# Fitting a helical minibinder to the loops of CheD

How can a helix grip a surface made mostly of loops? On this site, exposed hydrophobic side chains lie among charged groups and backbone atoms that want hydrogen bonds. A binder has to cover the former without stranding the latter.

The target is the probable chemoreceptor glutamine deamidase CheD from Erysipelotrichaceae, and the binder is a 72-residue helical miniprotein. However believable they look, all structures and binding effects here are predicted, not measured.

Target sequence: MKEVVARPGELVIAQQDGIITSYALGSSLGICLYDKEKRVGGYVNSILPENPGAQQNAKYVGDAVMMLYHAMQRYAVHDHQLYAKIIGGAKLFLLPDEDRSKEVGRANIQAAYAALTRLHIPIEGEDVGDMYGRTLHFHIETGIVYIETGNRYVYHI

Starting binder: MTDEEKREFIRNLIKTLKDLAKKAEENGDKDAQAQLEEMTIKLEEVFKYYPNLDGIVNLAEQFGKRVEKILS

This is the structural model for those sequences.
Amino acid sequence: MKEVVARPGELVIAQQDGIITSYALGSSLGICLYDKEKRVGGYVNSILPENPGAQQNAKYVGDAVMMLYHAMQRYAVHDHQLYAKIIGGAKLFLLPDEDRSKEVGRANIQAAYAALTRLHIPIEGEDVGDMYGRTLHFHIETGIVYIETGNRYVYHI
Amino acid sequence: MTDEEKREFIRNLIKTLKDLAKKAEENGDKDAQAQLEEMTIKLEEVFKYYPNLDGIVNLAEQFGKRVEKILS
């Protein structure tokens, strides 16, 4: 059993008996991609919805989904069906005044929906929104994501 | 505050967040480390690209309150 911790803004790939752990997701969004046949998983903890810069950057959800998709392709021989799970996007902070109606957590969730839909990747599970932090453990062997909240409640999607 | 004073305030908070995240890492406090690292990245990216300096100061003040909660 090999555990890899994905820090904020990091993209990681794990295989077989690997476990990807992501601590304390607030308004950031954890995005899991999983190849059930190859038992390969990719994960990114992405922080802001839209990249205003010219260079691709995993800190931004749209870019992160694309970067994760391409990283997974190096492990897929025949373009196997990928499945997604998304976690986080809590309502914790407001962006500057011009984005007041666009709460960051919600905006991150919406950016993920848009990008995954464009790639034709179905979302098999989601635990998003609300006002609390989440820690997750993505088990590659099974594709199950275990989620822990601040009051020690553990469940899975 | 002048615009330069606002920018200095933001830069100083980013530095403080990085220092606190490093201390949390040294202490093995994964939860605090992740929260501080997320706030650092968010403030850095917003400071770099967003034109509304007063809005960024407001976000930084929100982060300051969150830091107090993490440390208590």

The binder's second helix runs along the site, while its third rests on the target's Phe93. At each step, a script swaps one or two binder residues in the incumbent, the best design so far.

## The face of the second helix

Step 1, E45L, leaves predicted binding about unchanged, and the starting design stays. Glu45, in the second helix, lies against the target's Leu48, Lys59 and Tyr60 and hydrogen-bonds to Tyr60. Leucine loses the bond but keeps all three neighbors, and a few contacts shift elsewhere. Packing may matter more here than the bond.

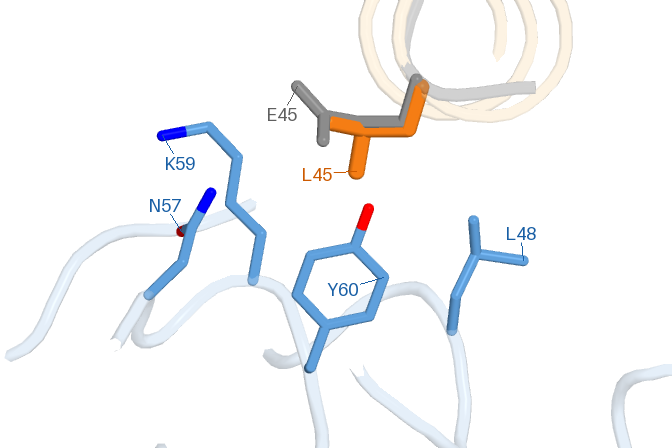
E45L near the target's Leu48, Lys59 and Tyr60, with the old side chain gray, the new one orange and target residues blue. Only one of the repeated predictions is pictured each time, with dashes for its possible hydrogen bonds; the text goes by what most predictions agree on, which may be fewer bonds.

Step 2 pairs E38M with E45R and ranks far worse. Glu38, on the same helix, hydrogen-bonds to the target's Ser28 and touches Pro8 and Ile47. The variant has no reliable docked position. Methionine may fit that polar niche badly, or arginine may be repelled by the target's Lys59.

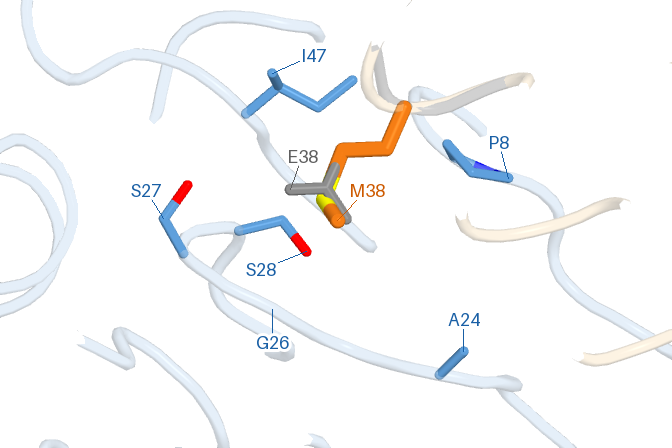
E38M laid onto the earlier pose, near the target's Pro8, Ser28 and Ile47.

Step 3, E37P with E38D, is computed to be strongly unfavorable. Glu37 forms a salt bridge with the target's Arg7, which proline cannot make, and aspartate shortens the reach toward Ser28. No convincing complex emerges. Proline in mid-helix is a natural suspect, since it breaks backbone hydrogen bonding, but neither swap is isolated.

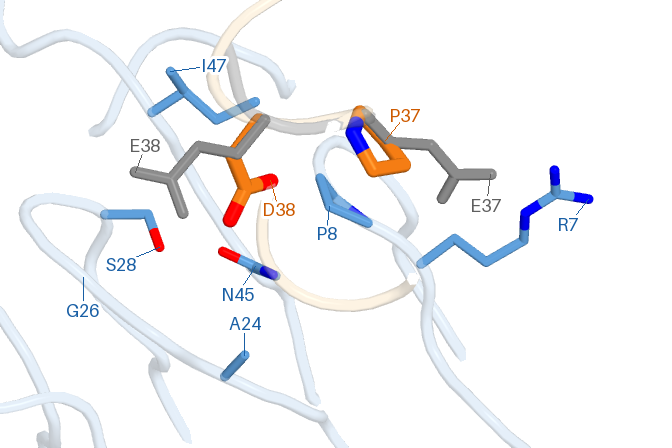
E37P and E38D laid onto the earlier pose, near the target's Arg7, Pro8 and Ser28.

## The connecting loop and the third helix

Step 4 combines N52D and L59M and comes out behind in the prediction. Asn52, in the binder's loop, only grazes the target's Asp97, whereas aspartate presses against it, perhaps bringing like charges too close. On the third helix, Leu59 skims the target's Phe93 and Leu94, and methionine meets Pro96 instead. The binder's Arg66 also loses Phe93.

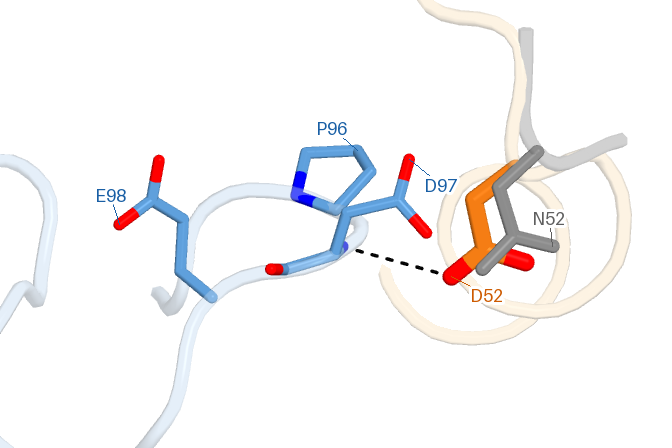
N52D beside the target's Pro96, Asp97 and Glu98.

In step 5, F63G is expected to reduce affinity sharply. Phe63, on the third helix, sits against the target's Phe93, and with glycine the binder cannot be placed with confidence. Removing the side chain probably costs both hydrophobic cover and helix stability.

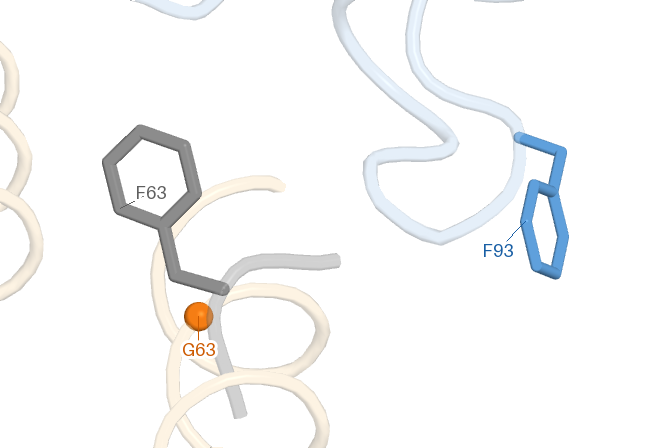
F63G opposite the target's Phe93.

Step 6 tries N52E with L59M, and predicted binding is greatly reduced. Glu52 finds no lasting partner, Met59 rests on the target's Phe93, and the binder's Arg66 again loses that ring. Only position 52 differs from step 4, so glutamate appears the costlier acid in this pairing. The contacts do not explain why.

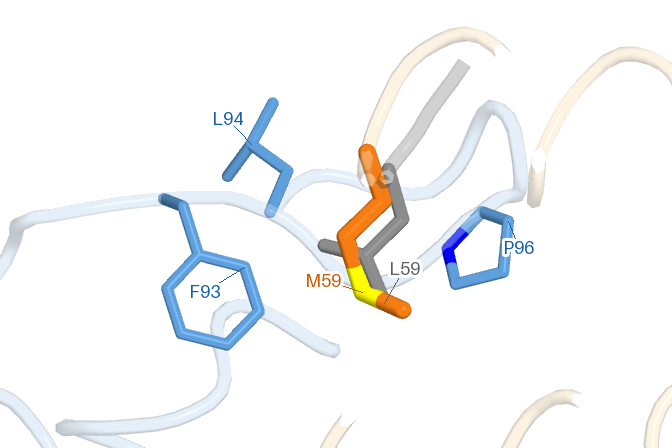
L59M near the target's Phe93, Leu94 and Pro96.

## Where the second helix ends

Step 7, E45A with V46L, ranks worse. Alanine scarcely reaches the target's Leu48 and Tyr60, which Glu45 covered. One place along the helix, Val46 touches the target's Pro96, but leucine holds no steady contact. The binder's Lys42, Tyr49 and Tyr50 each lose a contact too, and gains elsewhere apparently fail to offset the thinner packing.

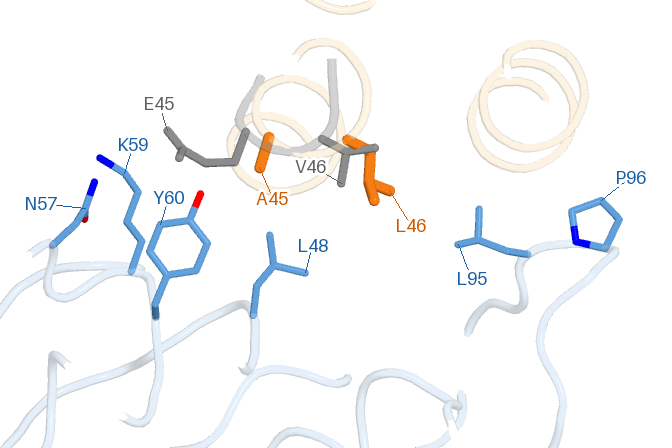
E45A and V46L near the target's Leu48, Tyr60 and Pro96.

Y50W, in step 8, falls far behind in the prediction. Tyr50, in the binder's loop, leans on the target's Pro96, and the tryptophan variant yields no trustworthy pose. The larger ring may be too much for this spot.

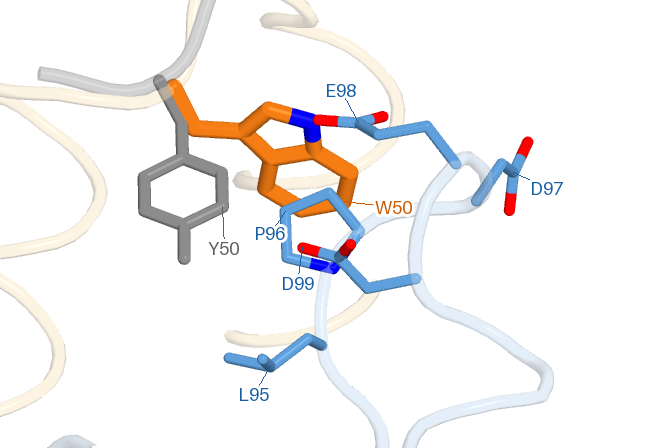
Y50W laid onto the earlier pose, near the target's Leu95, Pro96 and Asp97.

Step 9 brings G55E and F63W to the third helix and is computed to be highly unfavorable. Gly55 just brushes the target's Pro96 and Asp97, while Phe63 covers Phe93. The variant's placement is uncertain. Glutamate would add bulk and charge beside an acidic loop, and tryptophan might crowd the target's Phe93, so either could be responsible.

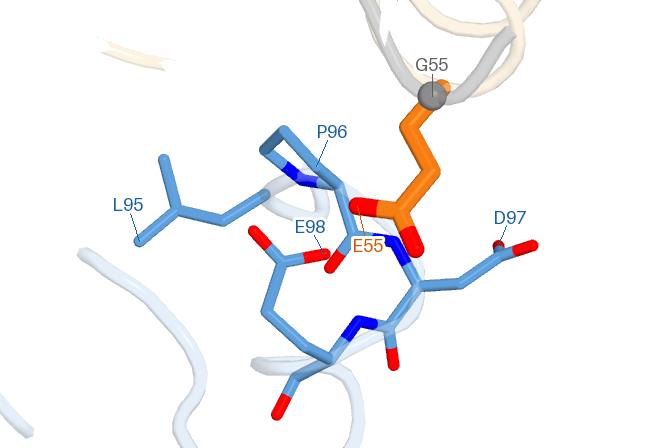
G55E laid onto the earlier pose, near the target's Pro96, Asp97 and Glu98.

With Y49F and N52Y in step 10, predicted binding drops steeply. Tyr49 ends the second helix against the target's Pro52 and Gly53, and Asn52 lies near Asp97. One swap removes a hydroxyl and the other puts a large ring in the binder's loop. With no dependable pose, the cause stays open.

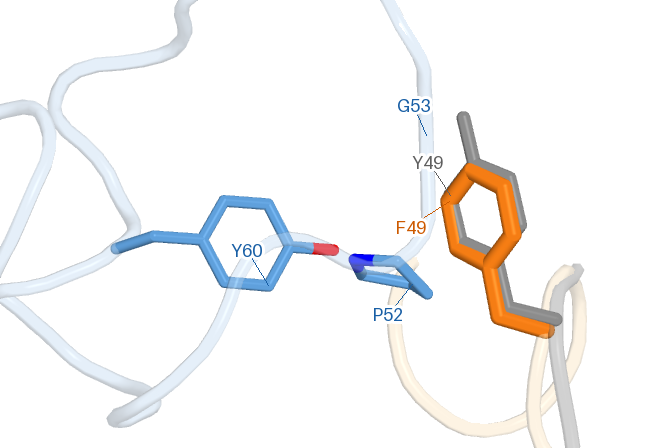
Y49F near the target's Pro52, Gly53 and Tyr60.

Step 11, Y50F with I56L, ranks far worse. Tyr50 rests on the target's Pro96, and Ile56, on the third helix, lightly touches it. Both swaps are conservative, yet the variant fails to dock convincingly, which the old contacts do not explain.

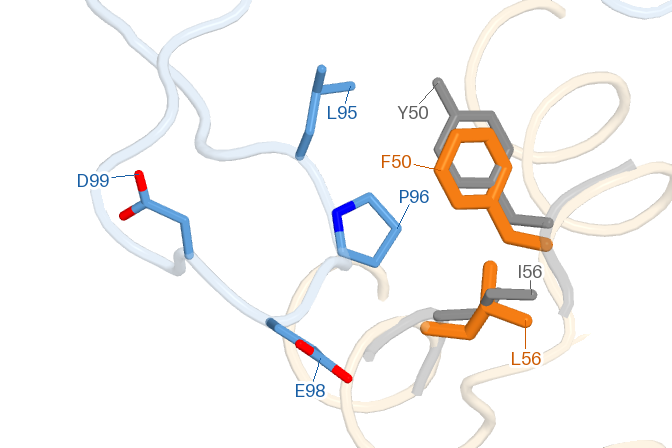
Y50F and I56L near the target's Leu95 and Pro96.

## The two ends of the interface

Step 12, D31Y with Y50N, is expected to enhance affinity, and both swaps enter the incumbent. Early in the second helix, Asp31 touches only the target's Ala24. Tyrosine keeps that contact, adds Tyr23 and hydrogen-bonds to Glu148, plausibly a better match than one acid near another.

At the far end, Asn50 keeps the contact with the target's Pro96 and adds a hydrogen bond to its backbone. The binder's Gln35 and Ile56 also settle against the target's Ala24 and Pro96, respectively. Both swaps make chemical sense, but the credit cannot be divided.

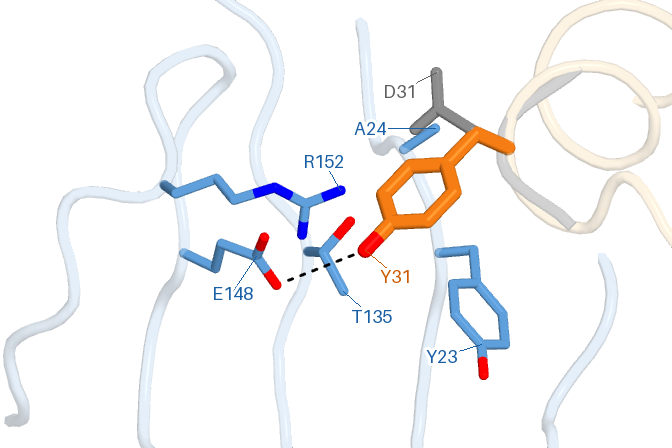
D31Y near the target's Tyr23, Ala24 and Glu148.

## The middle of the second helix

Step 13, E38G with I41L, leaves predicted binding essentially level, and neither swap is kept. In the incumbent, Glu38 hydrogen-bonds to the target's backbone from Gly26 to Ser28, which a glycine with no side chain cannot do. Leu41 retains Ile41's contacts with the target's Pro8, Ile47 and Lys59, while the binder's Tyr31 loses Tyr23 and Glu148. The contacts leave the tie unexplained, but Glu38 appears dispensable, at least alongside Leu41.

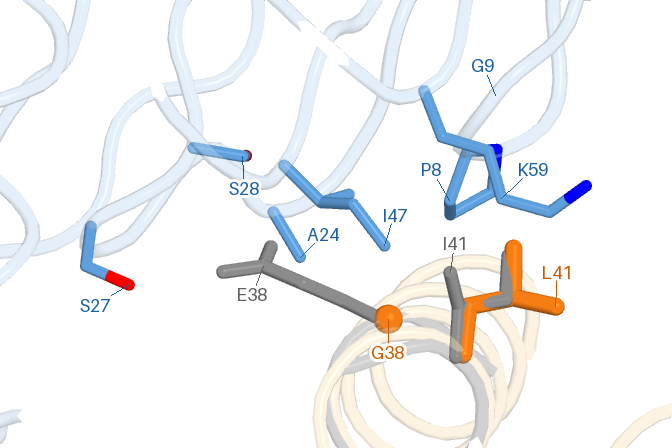
E38G and I41L near the target's Pro8, Ser28, Ile47 and Lys59.

E45F, in step 14, is computed to be unfavorable. Phenylalanine still touches the target's Leu48 and Tyr60 and reaches Pro52, but gives up Lys59 and the hydrogen bond to Tyr60. Farther off, the binder's Tyr31 and Glu38 each lose a hydrogen bond. Since leucine was tolerated, the rigid ring may be nudging the helix out of position.

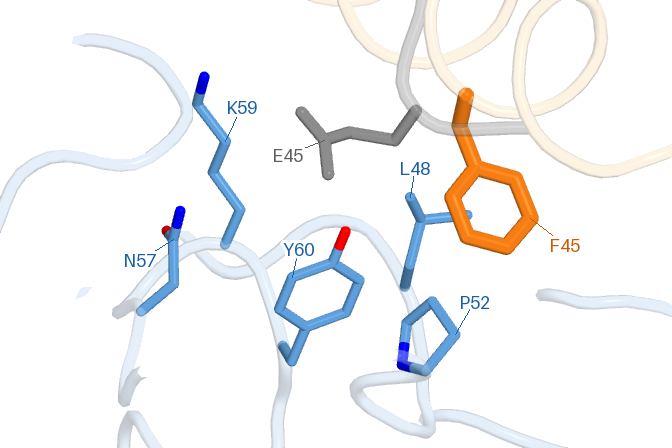
E45F near the target's Leu48, Pro52, Lys59 and Tyr60.

Step 15, I41E, ranks worse. Ile41 nestles among the target's Pro8, Ile47 and Lys59. Glutamate trades that packing for a salt bridge to Lys59, and the binder's Glu45 forms one as well. Charged groups are costly to strip of water, so the new ion pairs probably cannot repay the lost hydrophobic contact.

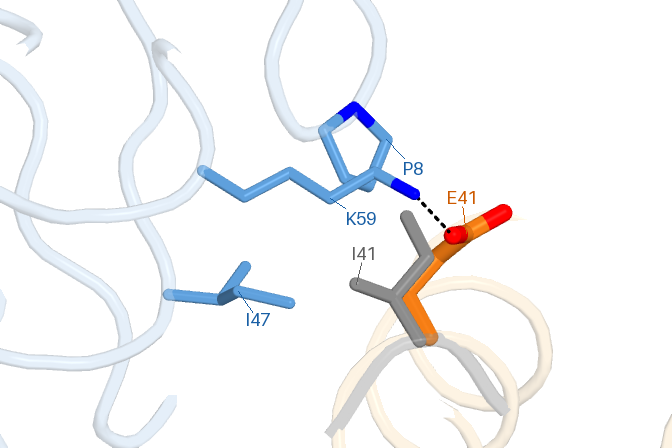
I41E among the target's Pro8, Ile47 and Lys59.

## The target's exposed aromatic rings

In step 16, F63I comes out ahead in the prediction and joins the incumbent. Isoleucine meets the target's Phe93, as phenylalanine did. The binder's Lys42 now reaches that ring instead of the target's Val104, and Arg66 gains Leu92, although Ile56 loses Pro96. A more compact hydrophobic side chain may let its neighbors close in, while still supplying the cover that glycine lacked.

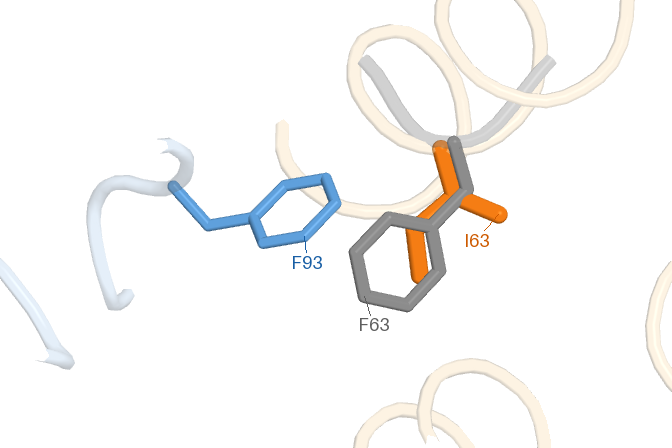
F63I opposite the target's Phe93.

Step 17, Y31K with E37K, is expected to reduce affinity severely, and the incumbent stays. Lysine removes the ring that meets the target's Tyr23 and Ala24, along with the hydroxyl bonded to Glu148. The other swap turns Arg7's salt-bridge partner into a like charge. No credible pose results, and either change could contribute.

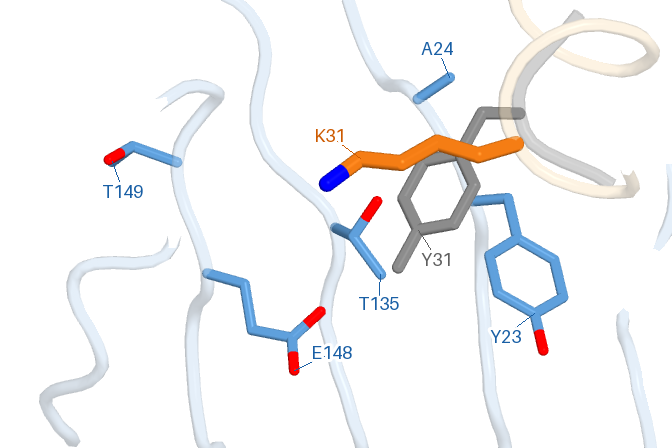
Y31K near the target's Tyr23, Ala24 and Glu148.

## What this target wants

The best design overall carries D31Y, Y50N and F63I. It ranks far better than the start, with a confidently predicted interface.

Final binder: MTDEEKREFIRNLIKTLKDLAKKAEENGDKYAQAQLEEMTIKLEEVFKYNPNLDGIVNLAEQIGKRVEKILS

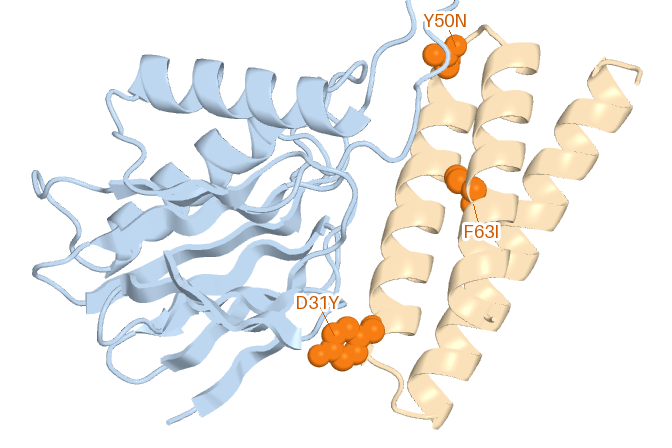
The final complex, with the target pale blue, the binder pale orange and side chains that differ from the start as orange spheres.

The predictions favor aliphatic side chains at two binder positions: isoleucine or perhaps leucine at 41, against the target's Pro8 and Ile47, and isoleucine at 63, against Phe93. Position 45 suits a medium-sized side chain, glutamate or leucine, spanning the target's Leu48, Lys59 and Tyr60.

At the edges, they favor Tyr31 and Asn50 as a pair, each combining packing with a hydrogen bond, to the target's Glu148 and Pro96 backbone respectively. The binder's Glu37 seems worth keeping opposite the target's Arg7, though it is never changed alone. Its Glu38 makes a rich hydrogen-bond network but may not be essential.

The predictions argue against glutamate at binder position 41, phenylalanine at 45, tryptophan at 50 and glycine at 63. On the weaker evidence of paired swaps, they also discourage proline within the second helix, positive charges facing the target's Arg7 or Lys59, and added acids near its Asp97.